Designing a minibinder against a UspA domain

How does a small protein grip a site that mixes a strand's polar backbone, greasy side chains and charged groups? It must replace the hydrogen bonds to water that it displaces and cover nonpolar surface without stranding a charge. Our target is a UspA domain-containing protein from Chloroflexota, and our binder has 63 residues.

Target sequence: MQAKKVLVPVHGDECDAKALQVACDMTRKEKGKVYVLYVIEVERAYPLDANVSSGNQMAERVLKQMENLGKEYKGHVEAEIIQARDEGPAVVYEAMERNVDAIVVGIPFQRRYGSFSLGRTVPHILKNAPCPVVLWRQGMEVTSSGCNG

Starting binder: QIDEFLKELLKLENKEFYLFEASDDDDIFKFKKKLTKKEIVDFLKSYEKNNKGSFILVIRKKR

Folding the sequences together gives this model.
Amino acid sequence: MQAKKVLVPVHGDECDAKALQVACDMTRKEKGKVYVLYVIEVERAYPLDANVSSGNQMAERVLKQMENLGKEYKGHVEAEIIQARDEGPAVVYEAMERNVDAIVVGIPFQRRYGSFSLGRTVPHILKNAPCPVVLWRQGMEVTSSGCNG
Amino acid sequence: QIDEFLKELLKLENKEFYLFEASDDDDIFKFKKKLTKKEIVDFLKSYEKNNKGSFILVIRKKR
């Protein structure tokens, strides 16, 4: 699957690198762009433009890692931090504004009780995205990709 | 349990579902299989029990 513009929401977890790698692979042949988005969720008790200094520090650290990995994966990464009430709507909005060809989302399997707990974000993206949604789930295997039985 | 995710999948309308085998060779989208909503639900339930392997699920609007 090849694309010119791919959006990758990131969260500072181990799924970020794999999602970025998939997006870079999708865009490399077309010399496309990978938009990396970190959404800082602001509680409704606060103004949307509230100063979230600890969240900003984490977001900047994550995006720096993604930019460095983008160079390793030979992709064209553009990273951005935004503040919003909910990540799902923010991701869909950015996908529409940038006219992306796909959204790549990693699914962390290592939730506390070993279940698929995707929160509210992924279901919202699946329902409302203006483009294909690529869900990546990595197994616990170390040496092989695919079914190397 | 993936009950919340399965519930949200069942609510989706006008969507196509494609399951891909993950590969790091040269094309991670090499072999695709179009699945119905019920088949995706069955796959995810089976995957939850087995907890093995990698997959890519692509969801897009029907044309």

All structures and binding outcomes here are computed predictions, with no affinity measurements behind them.

In the starting model, the binder's third strand pairs with the target's strand at Val133, Leu135 and Arg137, while its first helix lies against target Pro123, Leu126 and Leu135. Each variant adds one mutation to the parent, the best design so far.

1. Is Q1R a gain-of-affinity mutation? Result: No, predicted affinity falls. Gln1, at the binder's tip, has no steady target contact, yet with arginine the model finds no reliable bound arrangement. The contacts do not explain why.

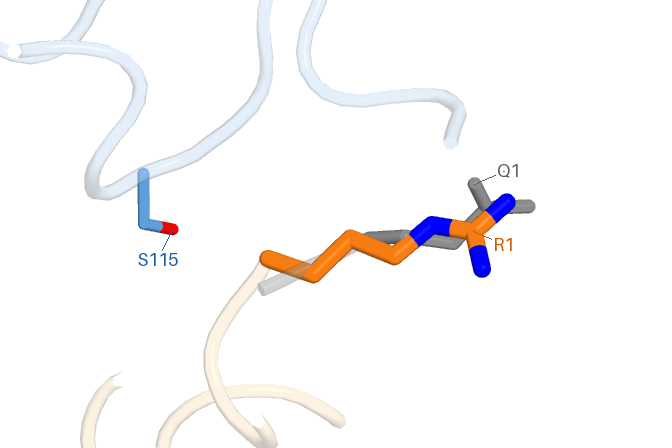
Q1R near target Ser115, with the old side chain gray, the new one orange and target residues blue. Dashes in these pictures mark polar contacts in a single prediction; the discussion ignores those that don't recur across predictions.

2. Does A22G hurt binding? Result: No, it is predicted to be essentially neutral. Neither residue at this position in the binder's first strand engages the target. Elsewhere, binder Phe20 gains target Met1 and binder Tyr47 hydrogen-bonds to the target's Gln138 backbone, while binder Leu57 loses its packing against target Leu135. The parent stays.

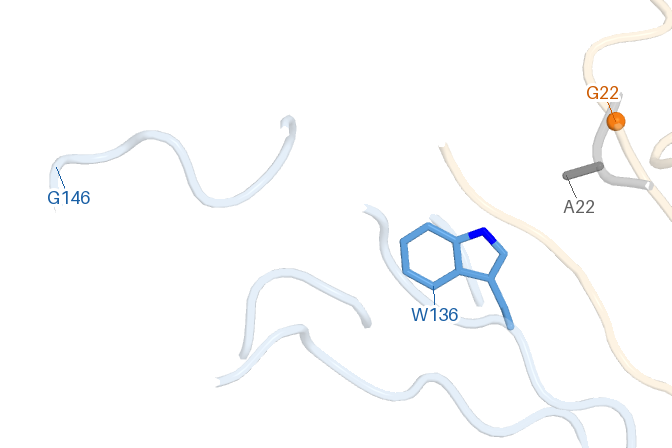
A22G with target Trp136 and Gly146.

3. Where does F29I belong: stronger binder, weaker binder or no change? Result: Weaker, by prediction. Phe29, in the binder's second strand, rests on target Met1, Val22 and Met26; the isoleucine variant has no dependable docking. A shorter, branched side chain probably cannot cover this nonpolar patch as a flat ring does.

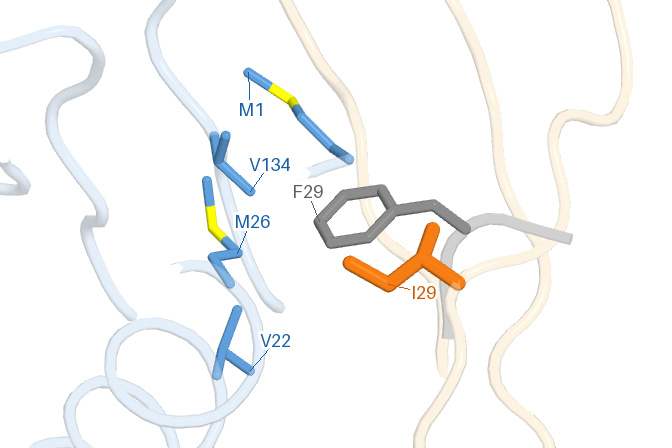
F29I with target Met1, Val22, Met26 and Val134.

4. Is I56W likely to harm the interaction? Result: Yes, predicted binding suffers badly. Ile56, on the binder's pairing strand, sits against target Trp136, and tryptophan leaves the model unable to place the binder with confidence. The bulky indole may crowd the two strands apart.

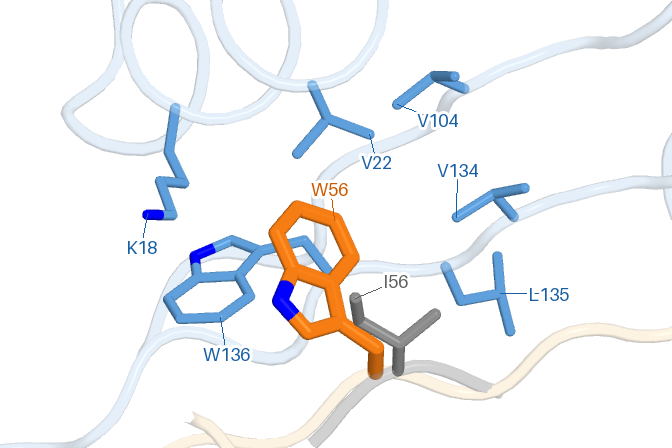
I56W with target Lys18, Val22, Val134 and Trp136.

5. Which binds more tightly, V58N or the parent? Result: The parent, by a wide predicted margin. Val58, on the same binder strand, contacts target Val134, whereas asparagine yields no trustworthy complex. Valine favors strands and suits a greasy neighbor; a polar amide likely fails on both counts.

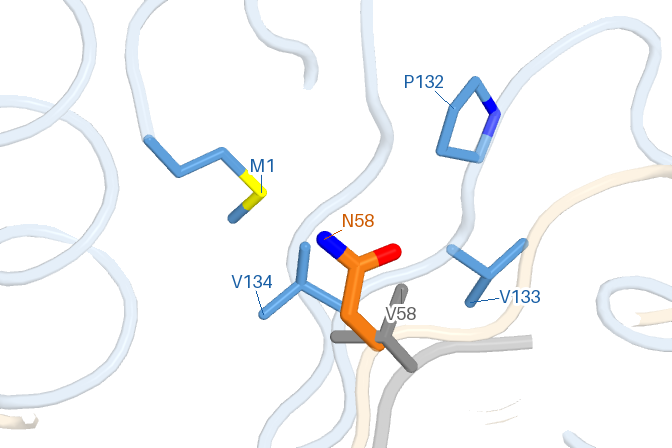
V58N with target Met1, Pro132, Val133 and Val134.

6. Does E21D retain less affinity than the parent? Result: No, predicted affinity is about the same. This position in the binder's first strand keeps its charge and has no lasting target contact either way. Binder Ser54 picks up target Trp136, without evident benefit, and the parent stands.

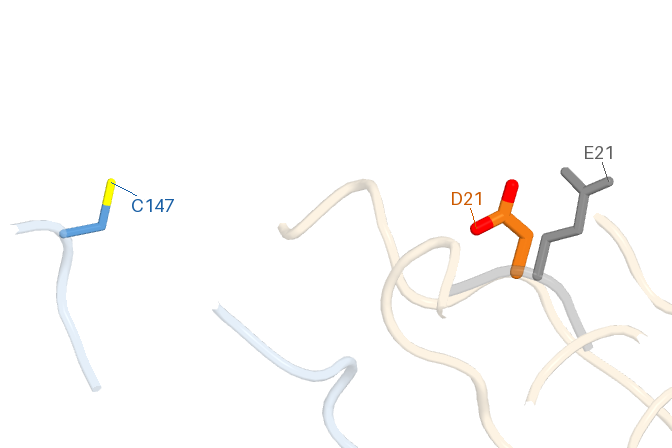
E21D with target Cys147.

7. Does I2S raise affinity? Result: Yes, predicted affinity improves. Ile2, near the binder's N-terminus, has no steady partner, and serine only grazes target Ser115. The binder shifts: its Ser54 gains target Trp136, while its Tyr47 and Leu57 lose packing against target Arg137 and Leu135, respectively. These changes offer no clear explanation. I2S becomes the parent.

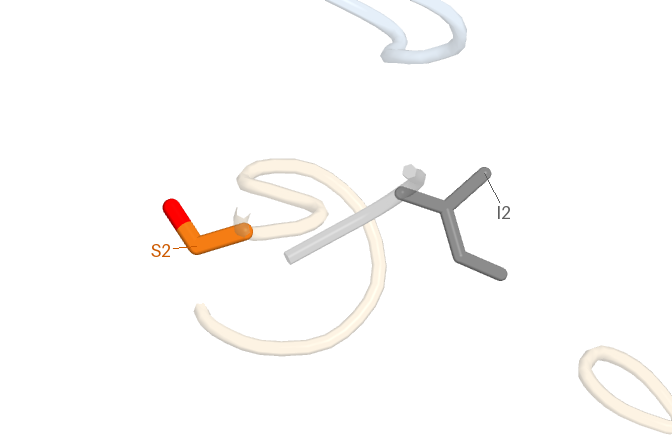
I2S, with the old binder laid onto the new pose and no target residue close enough to draw.

8. Would L44F cost us binding? Result: No, the prediction is essentially neutral. Leu44, in the binder's second helix, only brushes target Arg137, and phenylalanine finds no steady partner, so there seems little to lose. Binder Ser54 gains a hydrogen bond to the target's Gly139 backbone, but the mutation is not kept.

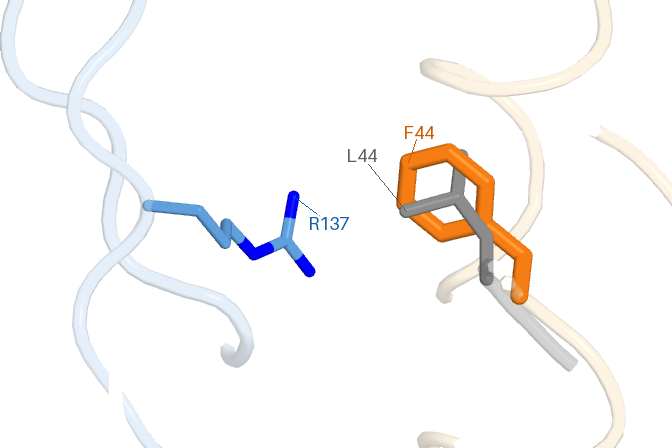
L44F with target Arg137.

9. Stronger, weaker or unchanged: how would you sort Q1Y? Result: A weaker predicted binder. Where glutamine has no steady contact, tyrosine lies against target Ile107 and Arg137 and hydrogen-bonds to the latter. Other contacts return too, but binder Phe5 loses target Ile107 and Leu135. That loss may outweigh the gains, although it cannot account for the earlier Q1R result.

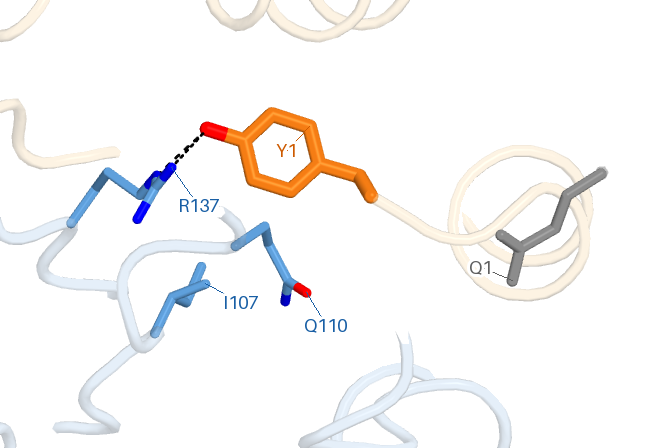
Q1Y with target Ile107, Gln110 and Arg137, the old binder laid onto the new pose.

10. Should we expect E48Q to hurt the interaction? Result: Yes, the model says it does. Glu48, in the binder's second helix, leans on target Phe109; glutamine makes no steady contact. Binder Tyr47 regains target Arg137 and binder Ser54 bonds to the target's Gly139 backbone, yet neither rescues it. The lost charge or contact is tempting to blame, but one variant cannot establish that.

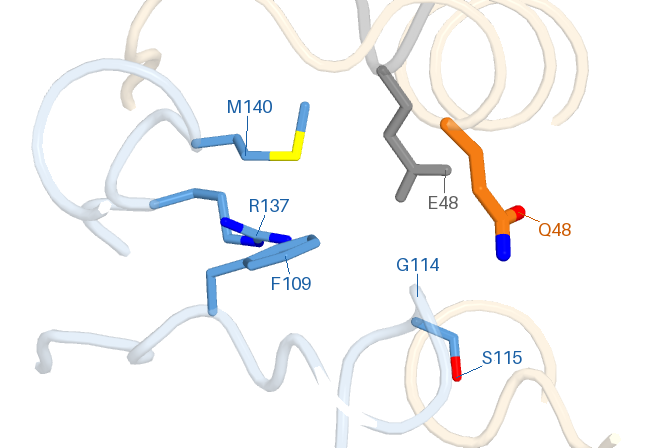
E48Q with target Phe109, Arg137 and Met140.

11. Between E8Y and the parent, which holds the target more tightly? Result: The parent is predicted to, by far. Glu8, in the binder's first helix, rests against target Pro123, and with tyrosine no convincing binding mode emerges. A rigid ring may not fit where a flexible side chain does.

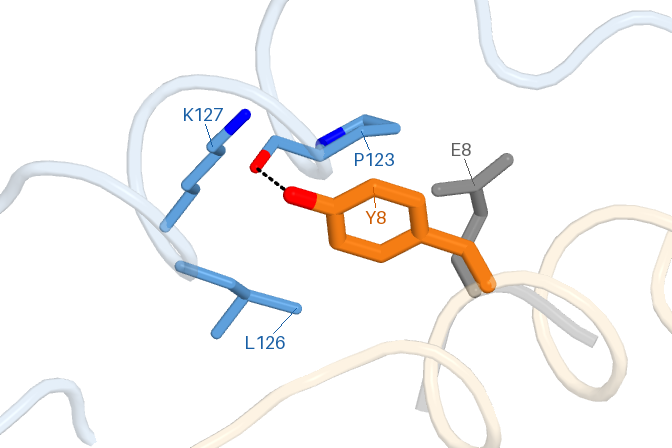
E8Y with target Pro123, Leu126 and Lys127.

12. Does Y47G keep less of the parent's affinity? Result: Yes, it is predicted to keep less. Tyr47, in the binder's second helix, lightly touches target Arg137 and Met140; glycine skims target Phe109 and residues 137 to 140 as the binder shifts. Binder Phe43 and Leu44 now reach target Arg137, but binder Phe55 loses it, and binder Phe5 loses target Ile107 and Leu135. Perhaps the ring props the binder in place, or glycine loosens the helix.

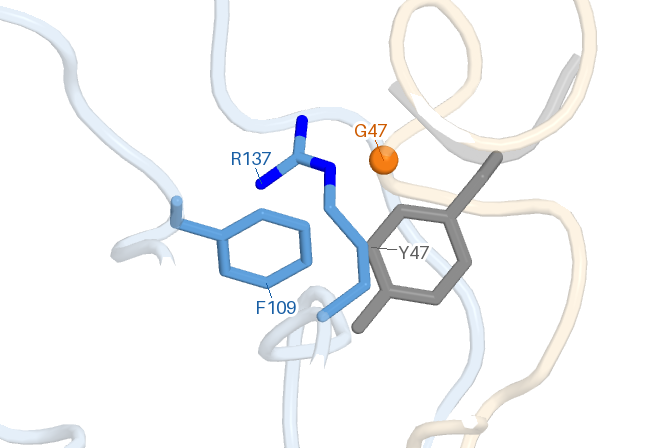
Y47G with target Phe109 and Arg137, the old binder laid onto the new pose.

13. Is F5E an affinity-enhancing mutation? Result: No, predicted affinity drops sharply. Phe5, in the binder's first helix, covers target Ile107 and Leu135. Glutamate instead hydrogen-bonds to target Ser117 and the backbone of Leu118 and Gly119; the binder moves, and its Glu8 leaves target Pro123. New hydrogen bonds apparently cannot repay an abandoned hydrophobic patch.

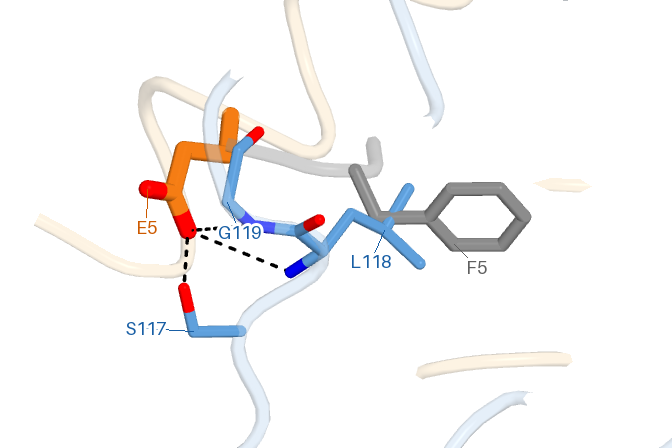
F5E with target Ser117, Leu118 and Gly119, the old binder laid onto the new pose.

14. Does S54K damage binding? Result: Yes, severely, according to the prediction. Ser54, in the loop before the binder's pairing strand, nestles against target Trp136 and Gln138. With lysine, no reliable complex is found. Its length, or its positive charge near target Arg137, could be responsible.

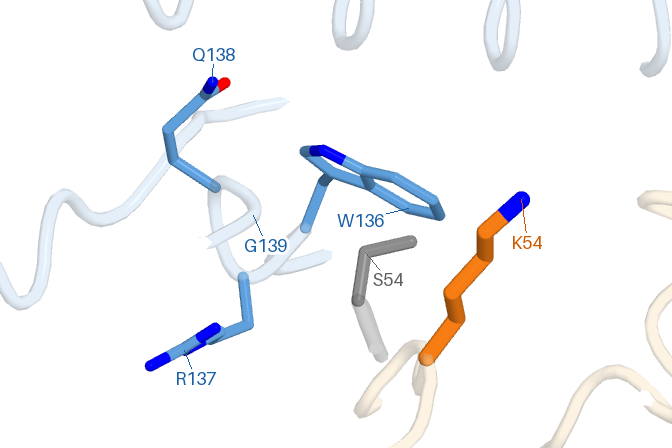
S54K with target Trp136, Arg137, Gln138 and Gly139.

15. Which bin takes E48Y: stronger, weaker or no change? Result: No appreciable predicted change, so the parent stays. Tyrosine gives up glutamate's contact with target Phe109 and just brushes target Arg137 and Met140, while binder Ser54 bonds to the target's Gly139 backbone. Since tyrosine also lacks the charge, neither charge nor the Phe109 contact alone explains the E48Q result.

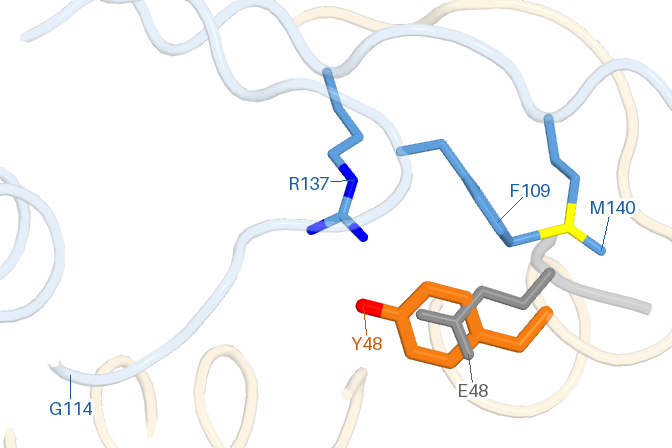
E48Y with target Phe109, Arg137 and Met140.

16. Is F5L likely to weaken the interaction? Result: No, it is predicted to help. Leucine keeps phenylalanine's contacts with target Ile107 and Leu135 and adds Leu118. Binder Glu4 now meets target Ser117 and hydrogen-bonds to the Leu118 backbone, and binder Asp27 forms a salt bridge with target Lys18. A smaller side chain that stays nonpolar, unlike glutamate, plausibly lets the helix seat better. F5L joins I2S in the parent.

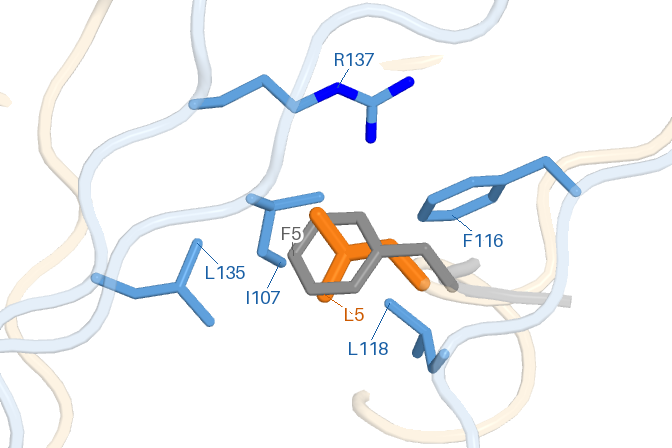
F5L with target Ile107, Leu118 and Leu135.

17. Which is the tighter binder, N51P or the parent? Result: The N51P variant, by prediction. Asn51, in the loop after the binder's second helix, lies against target Met140. Proline rests on target Phe109 and makes a backbone hydrogen bond with Met140, although binder Asp27 loses its salt bridge. Proline's ring suits an aromatic face and may also stiffen the loop. The mutation is kept.

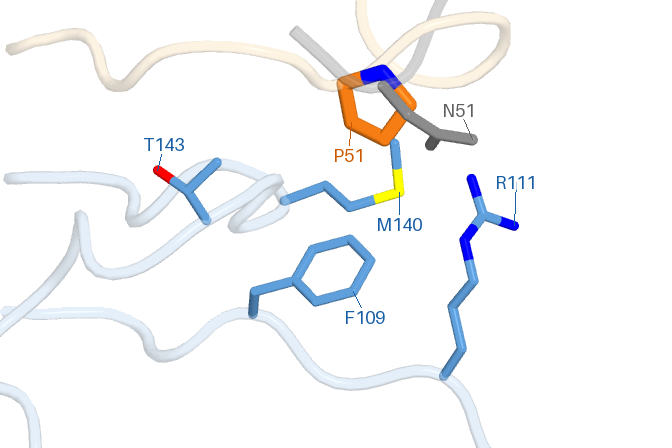
N51P with target Phe109, Arg111, Met140 and Thr143.

The best design combines I2S, F5L and N51P. Its modelled interface is confident, and it is predicted to bind far better than the starting design.

Final binder: QSDELLKELLKLENKEFYLFEASDDDDIFKFKKKLTKKEIVDFLKSYEKNPKGSFILVIRKKR

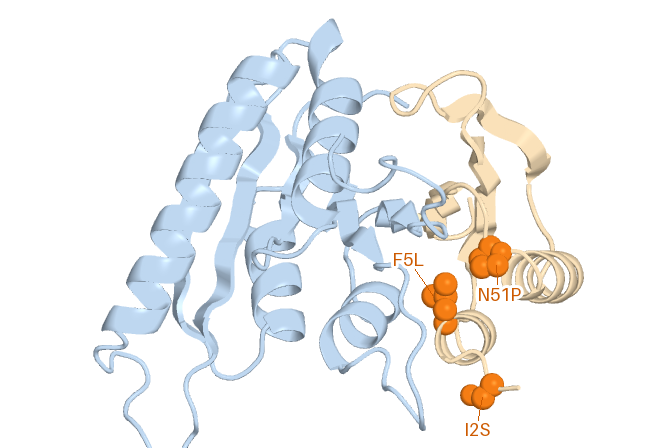
The whole final complex, target pale blue and binder pale orange, with side chains that differ from the start as orange spheres.

So what does this target want? The predictions favor backbone pairing of binder Phe55, Leu57 and Ile59 with target Arg137, Leu135 and Val133. Along that strand they favor branched nonpolar side chains: Ile56 against target Val22, Val134 and Trp136, and Val58 against Val134. In the binder's first helix, they favor leucine at position 5 over target Ile107 and Leu135, and keeping Glu8 beside target Pro123.

Around this core, they favor the binder's aromatic Phe29, finally against target Lys18 and Trp136; Tyr47 against target Arg137; Pro51 against target Phe109; and the small Ser54 beside target Trp136. Binder Glu48 ends up salt-bridged to target Arg137, though tyrosine served about as well earlier. Ser2 is favored for unclear reasons.

They disfavor charged or polar replacements at binder positions 5 and 58, larger side chains at 1, 8, 54 and 56, and trimming the rings at 29 and 47. Above all, they disfavor gaining peripheral contacts at the expense of hydrophobic packing.